A helical minibinder for a Butyricimonas sigma-70 factor

The starting design is a 70-residue minibinder with four helices, set against a mostly helical surface of an RNA polymerase sigma-70 factor from Butyricimonas. All structures and binding outcomes here are computed, and none is measured.

Target sequence: MPRGSKHIHFTNGESIIFDEYFRSNFNKFVAFTSRFLVDTQQGEDVVQDTFVQMWETADLTFESEPALSAYMYRVIRNRILNDLKHLKIQEKYNERMRREMESESFLVKSVWDEETRHLLYKAIDTLTPQCKEVIRYHLEGKKNQEIAELMEISIVTVKSHKMVAYRQLRESLSKIIFCLFLTSLH

Starting binder sequence: DFSFEDILFDDEFDVALFDYLLFRSRGNPERARRARRRLSAYFRRQIRRLRRSGNTDGARLLLRFYRFLL

In silico complex, binder last:
């Protein structure tokens, strides 16, 4: 990945550092590719190539950071669709899947899924250490009793940490998640 | 006036929604399916409640979100 002091500019006069945008968003875009591609390395390559192309562009100006993200998702999807057109092994399945993947509704849902996923994990990072650890064990499939034993705390405390964590996620995310849905309606 | 916020501040909704979104993203399909069923049941109850109270606009919006999400 090329590095530099390059900036991405917004029409409101603000800017962000290209390298910081790349580091903050790379994994989100790679996760998005998994909706189209089984091969994780292929997804990483597509996203990397997209960022290289942006770095080589002389003037990076967008209306806003959300507009930049929408541009990125569309470029990545279009590149994947081109790659899939060259796959002949499963032409029947690829044709039907490709038609679904070309739909605007599939793009909107896929973007919504990855944006909400990204926001959820960022919000989890802001939880207290004990709340975060309870959520991590919960996501690993551990039951409240197992979590209590592993953390050497009571089941009541485990349940309390879960509820605090979920309430905090609601406070930071629920309106944003719903608003993203509303903007997806025509 | 109905507000979708009444649902968004419900602890049962928080648990069902965030479990579904998190387990789906983690690739745990069994737990995602369980959370999906809980969330679906929650949506159906709230849509029915909104219809019975005469809030057809709220019910339609919630139904669209339900179909979009699940």

Residues numbered above 100 belong to the target, and all others named here belong to the binder. The binder's second helix lies across Leu120, Leu139, Tyr166 and Arg170. Its first helix reaches Lys175 and Phe178, its third touches a loop at Gly141, and its fourth meets Trp112 and Phe181. Each mutant is made from, and compared with, the working design, meaning the best so far.

In helix 2, Leu21 rests against Trp112 and Leu120, while Ser25 meets Arg117 and hydrogen-bonds to Tyr121. Does L21V + S25Y help or hurt predicted binding?

Result: It hurts. Val21 keeps only Trp112, and Tyr25 turns to Thr116 and Asp113, hydrogen-bonding to the latter. The shorter reach of valine, the lost Tyr121 bond or both may be responsible.

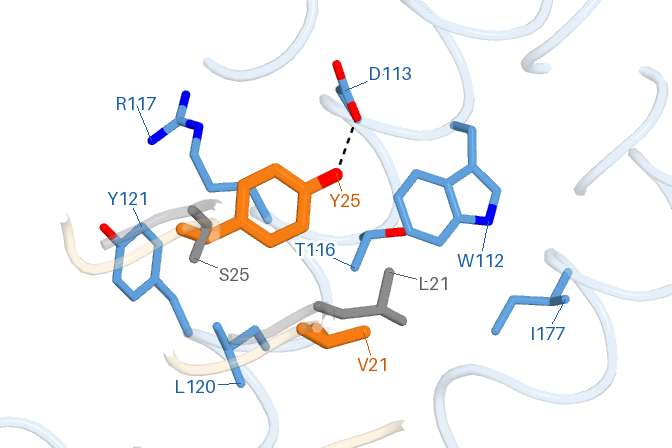
L21V + S25Y near Trp112, Asp113 and Tyr121, with old side chains in gray, new ones in orange and target residues in blue. The close-ups each come from a single predicted structure, whose polar contacts are dashed; the text counts only contacts that most of the models share.

Asp19 in helix 2 hydrogen-bonds to His138 and Tyr166. In helix 4, Phe65 lies against Phe178 and Phe181, and Leu69 against Trp112. Is the D19I + F65E + L69F mutant expected to bind worse?

Result: Yes, far worse. It has no reliable placement on the target, so new contacts cannot be read. Isoleucine's side chain cannot make hydrogen bonds, and glutamate brings charge to an aromatic patch, so either is a plausible cause.

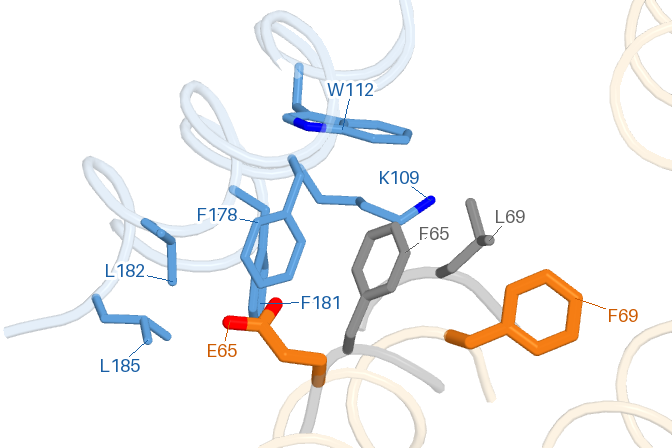
F65E + L69F overlaid on the earlier design's pose, near target Trp112, Phe178 and Phe181.

Between Phe65 and Leu69, which both touch aromatic target residues, Phe68 contacts Lys109, Trp112 and Phe181. After F65V + F68Q + L69H, is the binder predicted to bind more or less avidly?

Result: Less avidly, it seems. Val65 only grazes Phe181, and neither Gln68 nor His69 finds a lasting partner. Smaller or more polar side chains probably cover this greasy surface less well.

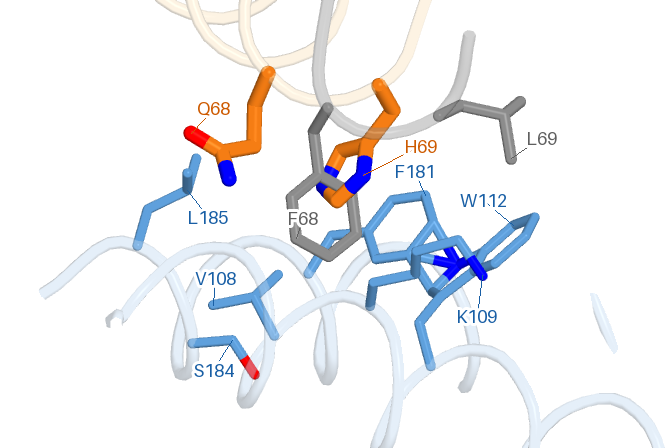
F68Q + L69H beside target Lys109, Trp112 and Phe181.

Phe18 in helix 2 nestles among Leu120, Tyr166, Leu169 and Arg170. Arg26 touches Leu139, and Arg64 in helix 4 touches Leu185. Is F18K + R26M + R64H harmful or helpful to modelled binding?

Result: Very harmful, apparently. No dependable bound arrangement emerges. A charged lysine in the largely hydrophobic site of Phe18 is the leading suspect, although it is not tested alone.

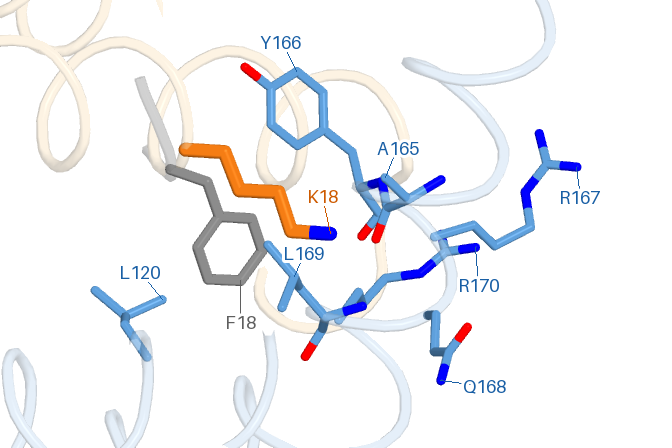
F18K overlaid on the earlier design's pose, among target Leu120, Tyr166, Leu169 and Arg170.

Asp19 bonds to His138 and Tyr166, and Leu61 in helix 4 leans on Phe178. Is D19Q + L61Q a predicted improvement over the working design?

Result: No, it is a large step backward, and the binder's position becomes uncertain. Both mutants that replace Asp19 fare badly, suggesting that its short carboxylate suits those hydrogen-bond donors. Both also put a polar group in helix 4, however, so the blame may be shared.

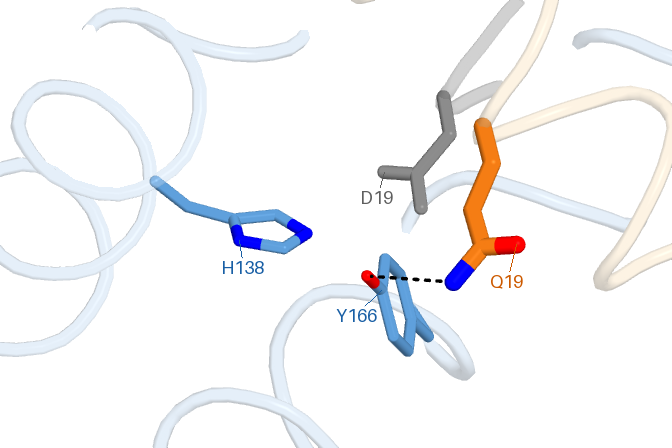
D19Q beside target His138 and Tyr166.

Phe18 spans the site from Leu120 to Arg170, and Leu69 meets Trp112. Does F18I + L69Y help or hurt computed binding?

Result: It hurts. Ile18 retains Tyr166, Leu169 and Arg170 but misses Leu120. Tyr69 merely brushes Leu180, and Phe68 also leaves Trp112. Isoleucine may fill the site less fully than a ring, and the altered helix 4 packing may add to the cost.

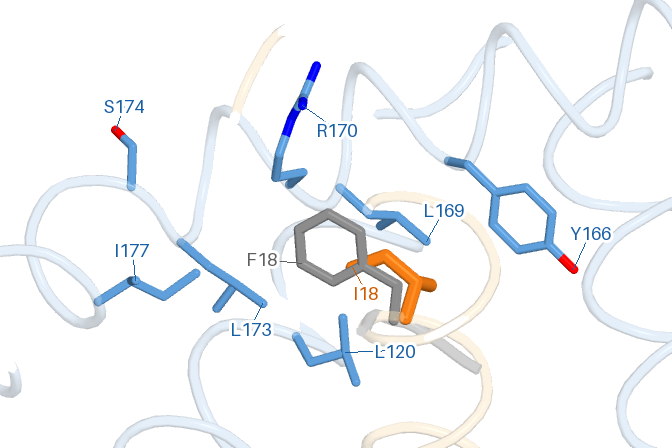
F18I among target Leu120, Tyr166, Leu169 and Arg170.

Glu5 in helix 1 forms a salt bridge with Lys175, and Leu61 contacts Phe178. Is the E5Q + L61I mutant expected to bind worse?

Result: No, about equally, and the working design stays as it is. Gln5 has no stable contact, while Ile61 still reaches Phe178. The salt bridge appears dispensable, and one aliphatic side chain seems able to stand in for the other.

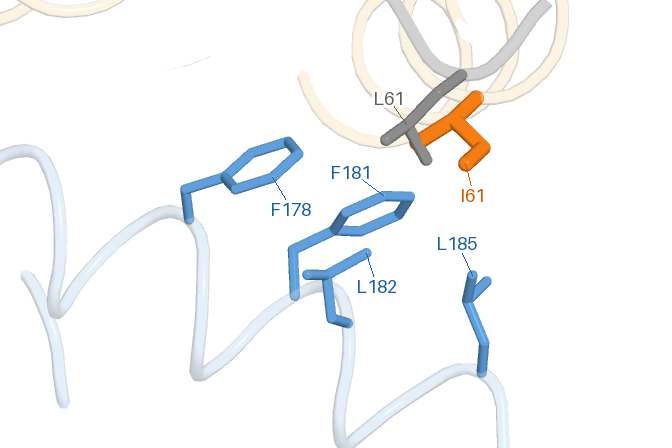
L61I near target Phe178, Phe181 and Leu185.

In helix 1, Phe4 touches Phe178, and Phe9 lies along Arg170 and Lys175, with a backbone hydrogen bond to Arg170. Phe68 sits against Lys109, Trp112 and Phe181. After F4Y + F9S + F68D, is predicted binding more or less avid?

Result: Less avid, it seems. Tyr4 keeps Phe178, Ser9 keeps only the backbone bond, and Asp68 trades its packing for a hydrogen bond to Ser184. Losing the ring at 68 is a likely cost, consistent with the mutant containing F68Q.

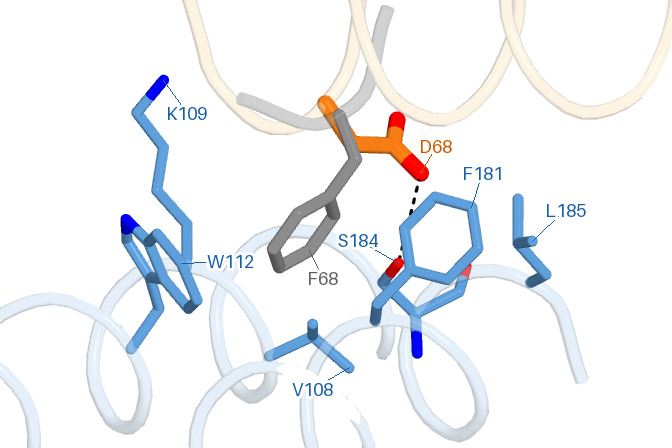
F68D near target Trp112, Phe181 and Ser184.

In helix 2, Asp14 makes a salt bridge with Arg170, and Leu22 touches Leu120 and Leu139. Is D14E + L22A harmful or helpful in the prediction?

Result: Harmful, apparently. Glu14 preserves the bridge, and Ala22 retains only Leu139. Phe18 shifts from Arg170 toward Ile124, Ile135 and Leu139, while Asp11 and Val15 lose Met163. These mixed changes do not reveal which swap is costly.

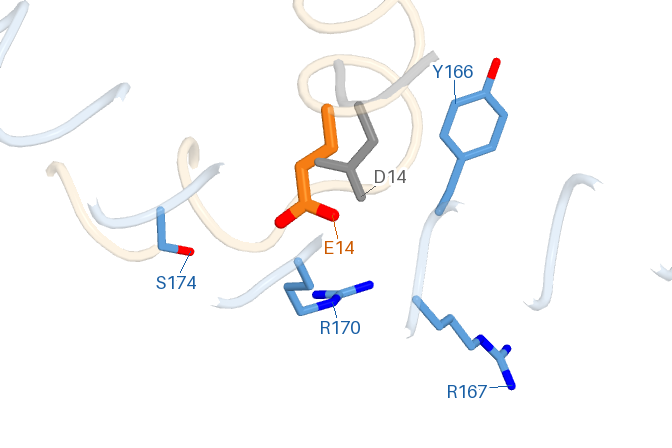
D14E beside target Tyr166, Arg167 and Arg170.

Leu8 in helix 1 just grazes Arg170 and Phe178, and Asp10 in the following loop grazes Arg170. Is L8I + D10A an improvement in predicted binding?

Result: No, it is on par and is not kept. Ile8 has no persistent contact, and Ala10 still skims Arg170. Neither original side chain seems to contribute much in this design.

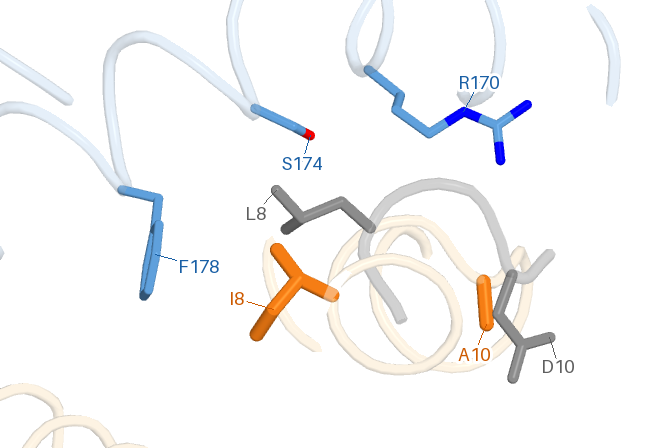
L8I + D10A near target Arg170, Ser174 and Phe178.

Phe9 contacts Arg170 and Lys175, Arg31 in helix 3 hydrogen-bonds to the backbone of Gly141, and Phe65 meets Phe178 and Phe181. Does F9L + R31E + F65L help or hurt modelled binding?

Result: Neither, so the starting sequence remains the working design. Leu9 keeps the backbone bond to Arg170, Glu31 scarcely reaches Gly141, and Leu65 holds on to Phe181. The ring at 9 and the Gly141 bond look optional, and leucine may be greasy enough at 65.

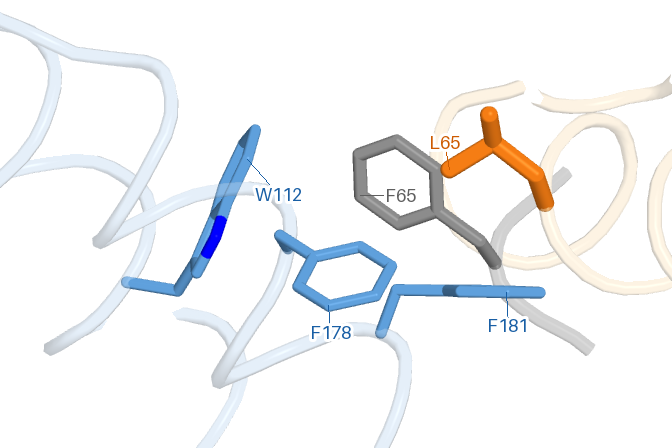
F65L near target Trp112, Phe178 and Phe181.

Along helix 2, Asp14 pairs with Arg170, Arg24 pairs with Asp113 but lies near the like charge of Lys109, and Arg26 touches Leu139. Is the D14F + R24K + R26V mutant expected to bind worse?

Result: No, better, and it becomes the working design. Phe14 lies against Met163, Tyr166, Arg167 and Arg170. Lys24 loses the salt bridge and stays near Lys109, while Val26 only skims Tyr121 and Leu139. Elsewhere, Phe2 gains Phe181, Phe4 and Leu8 gain Ile177, and Leu21 leaves Trp112 and Leu120. Broader hydrophobic packing plausibly outweighs the lost salt bridges, though no swap is isolated.

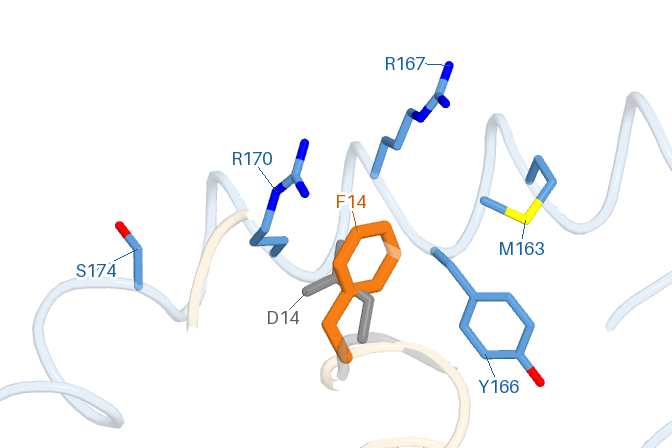
D14F among target Met163, Tyr166, Arg167 and Arg170.

Phe9 and Phe14 now both touch Arg170, and Phe18 contacts Tyr166, Leu169, Arg170, Leu173 and Ile177. After F9L + F14R + F18N, is the binder predicted to bind more or less avidly?

Result: Far less avidly, it seems, with no trustworthy placement. F9L was tolerated in an earlier mutant, so suspicion falls on the other swaps. Arg14 would bring positive charge near Arg167 and Arg170, and Asn18 would put a small polar group in a hydrophobic site.

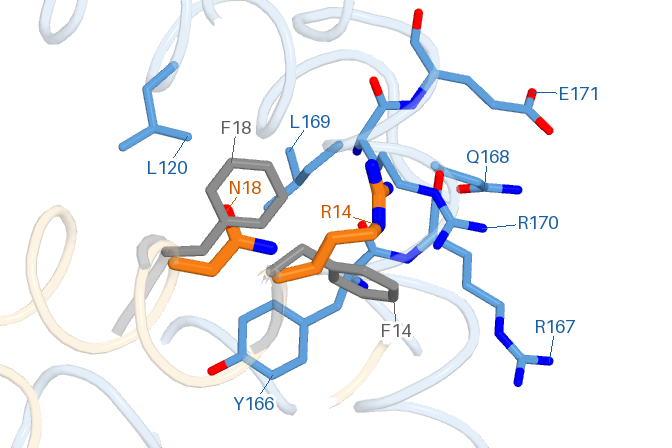
F14R + F18N overlaid on the earlier design's pose, near target Tyr166, Arg167, Leu169 and Arg170.

Phe9 rests on Arg170 and bonds to it through the backbone. Ser25 touches Arg117 and hydrogen-bonds to Tyr121. Is F9K + S25D harmful or helpful to computed binding?

Result: Helpful, apparently, and both swaps are carried forward. Lys9 keeps the backbone bond. Asp25 preserves serine's contacts and adds a salt bridge to Arg117. That charge pair is the likeliest reason, although Lys9 may contribute and Leu8 also gains Phe178.

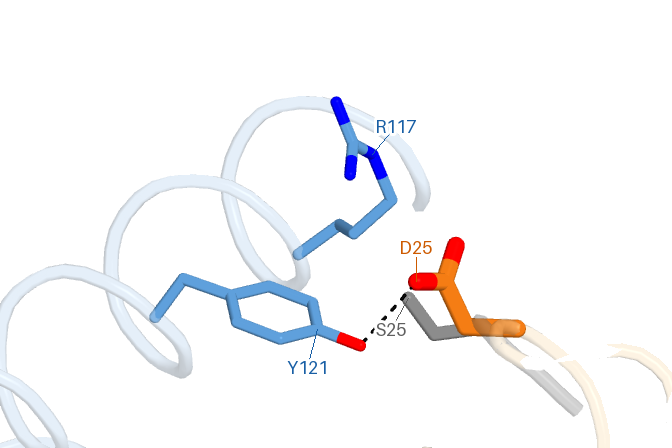
S25D beside target Arg117 and Tyr121.

In helix 2, Val15 contacts Met163 and Tyr166, and Leu22 now touches Leu120, Ile124 and Leu139. Is V15T + L22A a predicted improvement over the working design?

Result: Yes, an improvement, and both swaps are kept. Thr15 retains Tyr166, and Ala22 retains Leu120 and Leu139. Phe14 leaves Arg167 and gains Leu169, Leu173 and Ile177, so the swaps may let the helix settle differently. L22A was also in a losing mutant with D14E, so any benefit may depend on its neighbors.

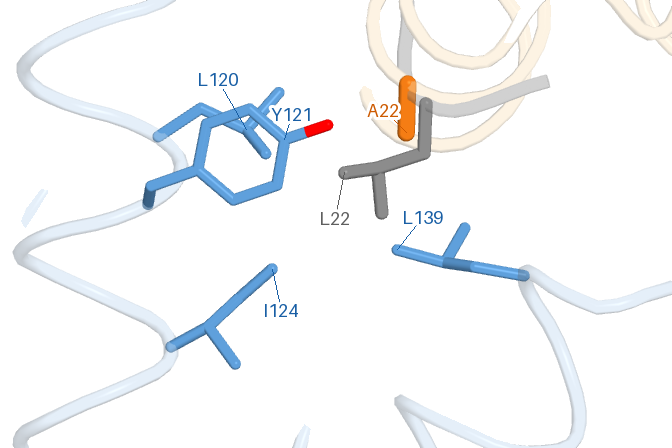
L22A near target Leu120, Ile124 and Leu139.

Ala22 sits against Leu120 and Leu139, and Asn28, in the loop after helix 2, lightly touches Gly141. Does A22G + N28A help or hurt predicted binding?

Result: It hurts. Gly22 hardly reaches Leu139, and Ala28 has no lasting contact. Glycine removes the remaining methyl group and tends to destabilize helices, either of which could explain the decline.

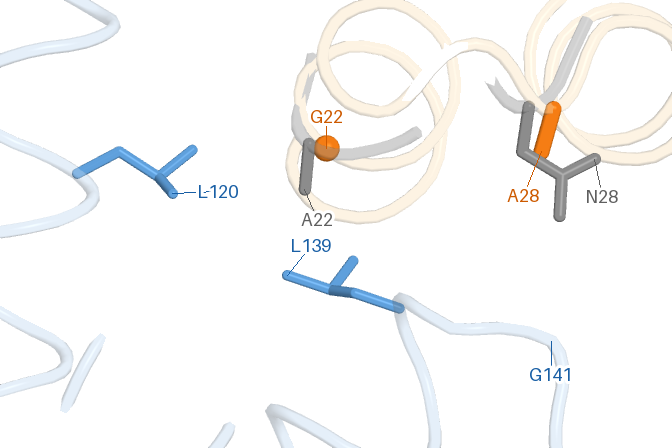
A22G + N28A near target Leu120, Leu139 and Gly141.

The best design overall carries F9K + D14F + V15T + L22A + R24K + S25D + R26V and is predicted to bind far better than the start.

Final binder sequence: DFSFEDILKDDEFFTALFDYLAFKDVGNPERARRARRRLSAYFRRQIRRLRRSGNTDGARLLLRFYRFLL

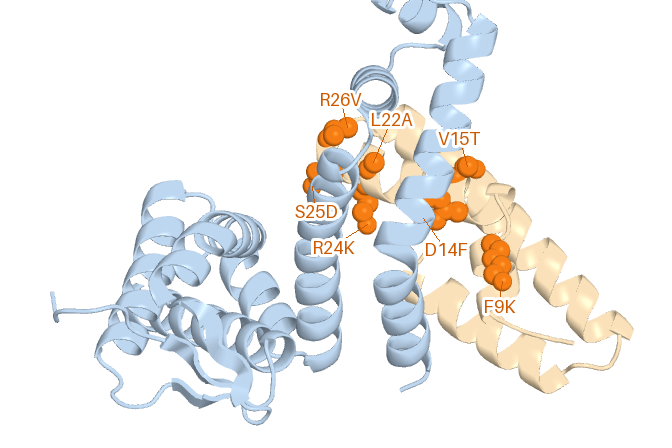
The whole final complex, with the target in pale blue, the binder in pale orange and side chains that differ from the start as orange spheres.

The predictions favor an interface centered on binder helix 2, with phenylalanines at 14 and 18 covering the target surface around Tyr166, Leu169 and Leu173. Alongside those rings, they favor threonine at 15 and alanine at 22. Aspartates suit the polar sites, with Asp19 facing His138 and Tyr166, and Asp25 facing Arg117 and Tyr121. Hydrophobic side chains at 2, 4, 8, 61, 65 and 68 cover the target stretch from Ile177 to Leu185, while position 9 bonds through its backbone and accepts varied side chains.

Because the swaps come in groups, the cautions are inferences. The predictions disfavor charged or polar residues at 18, arginine at 14, replacing Asp19, a bulky ring at 25, glycine at 22, and polar replacements on the hydrophobic face of helix 4.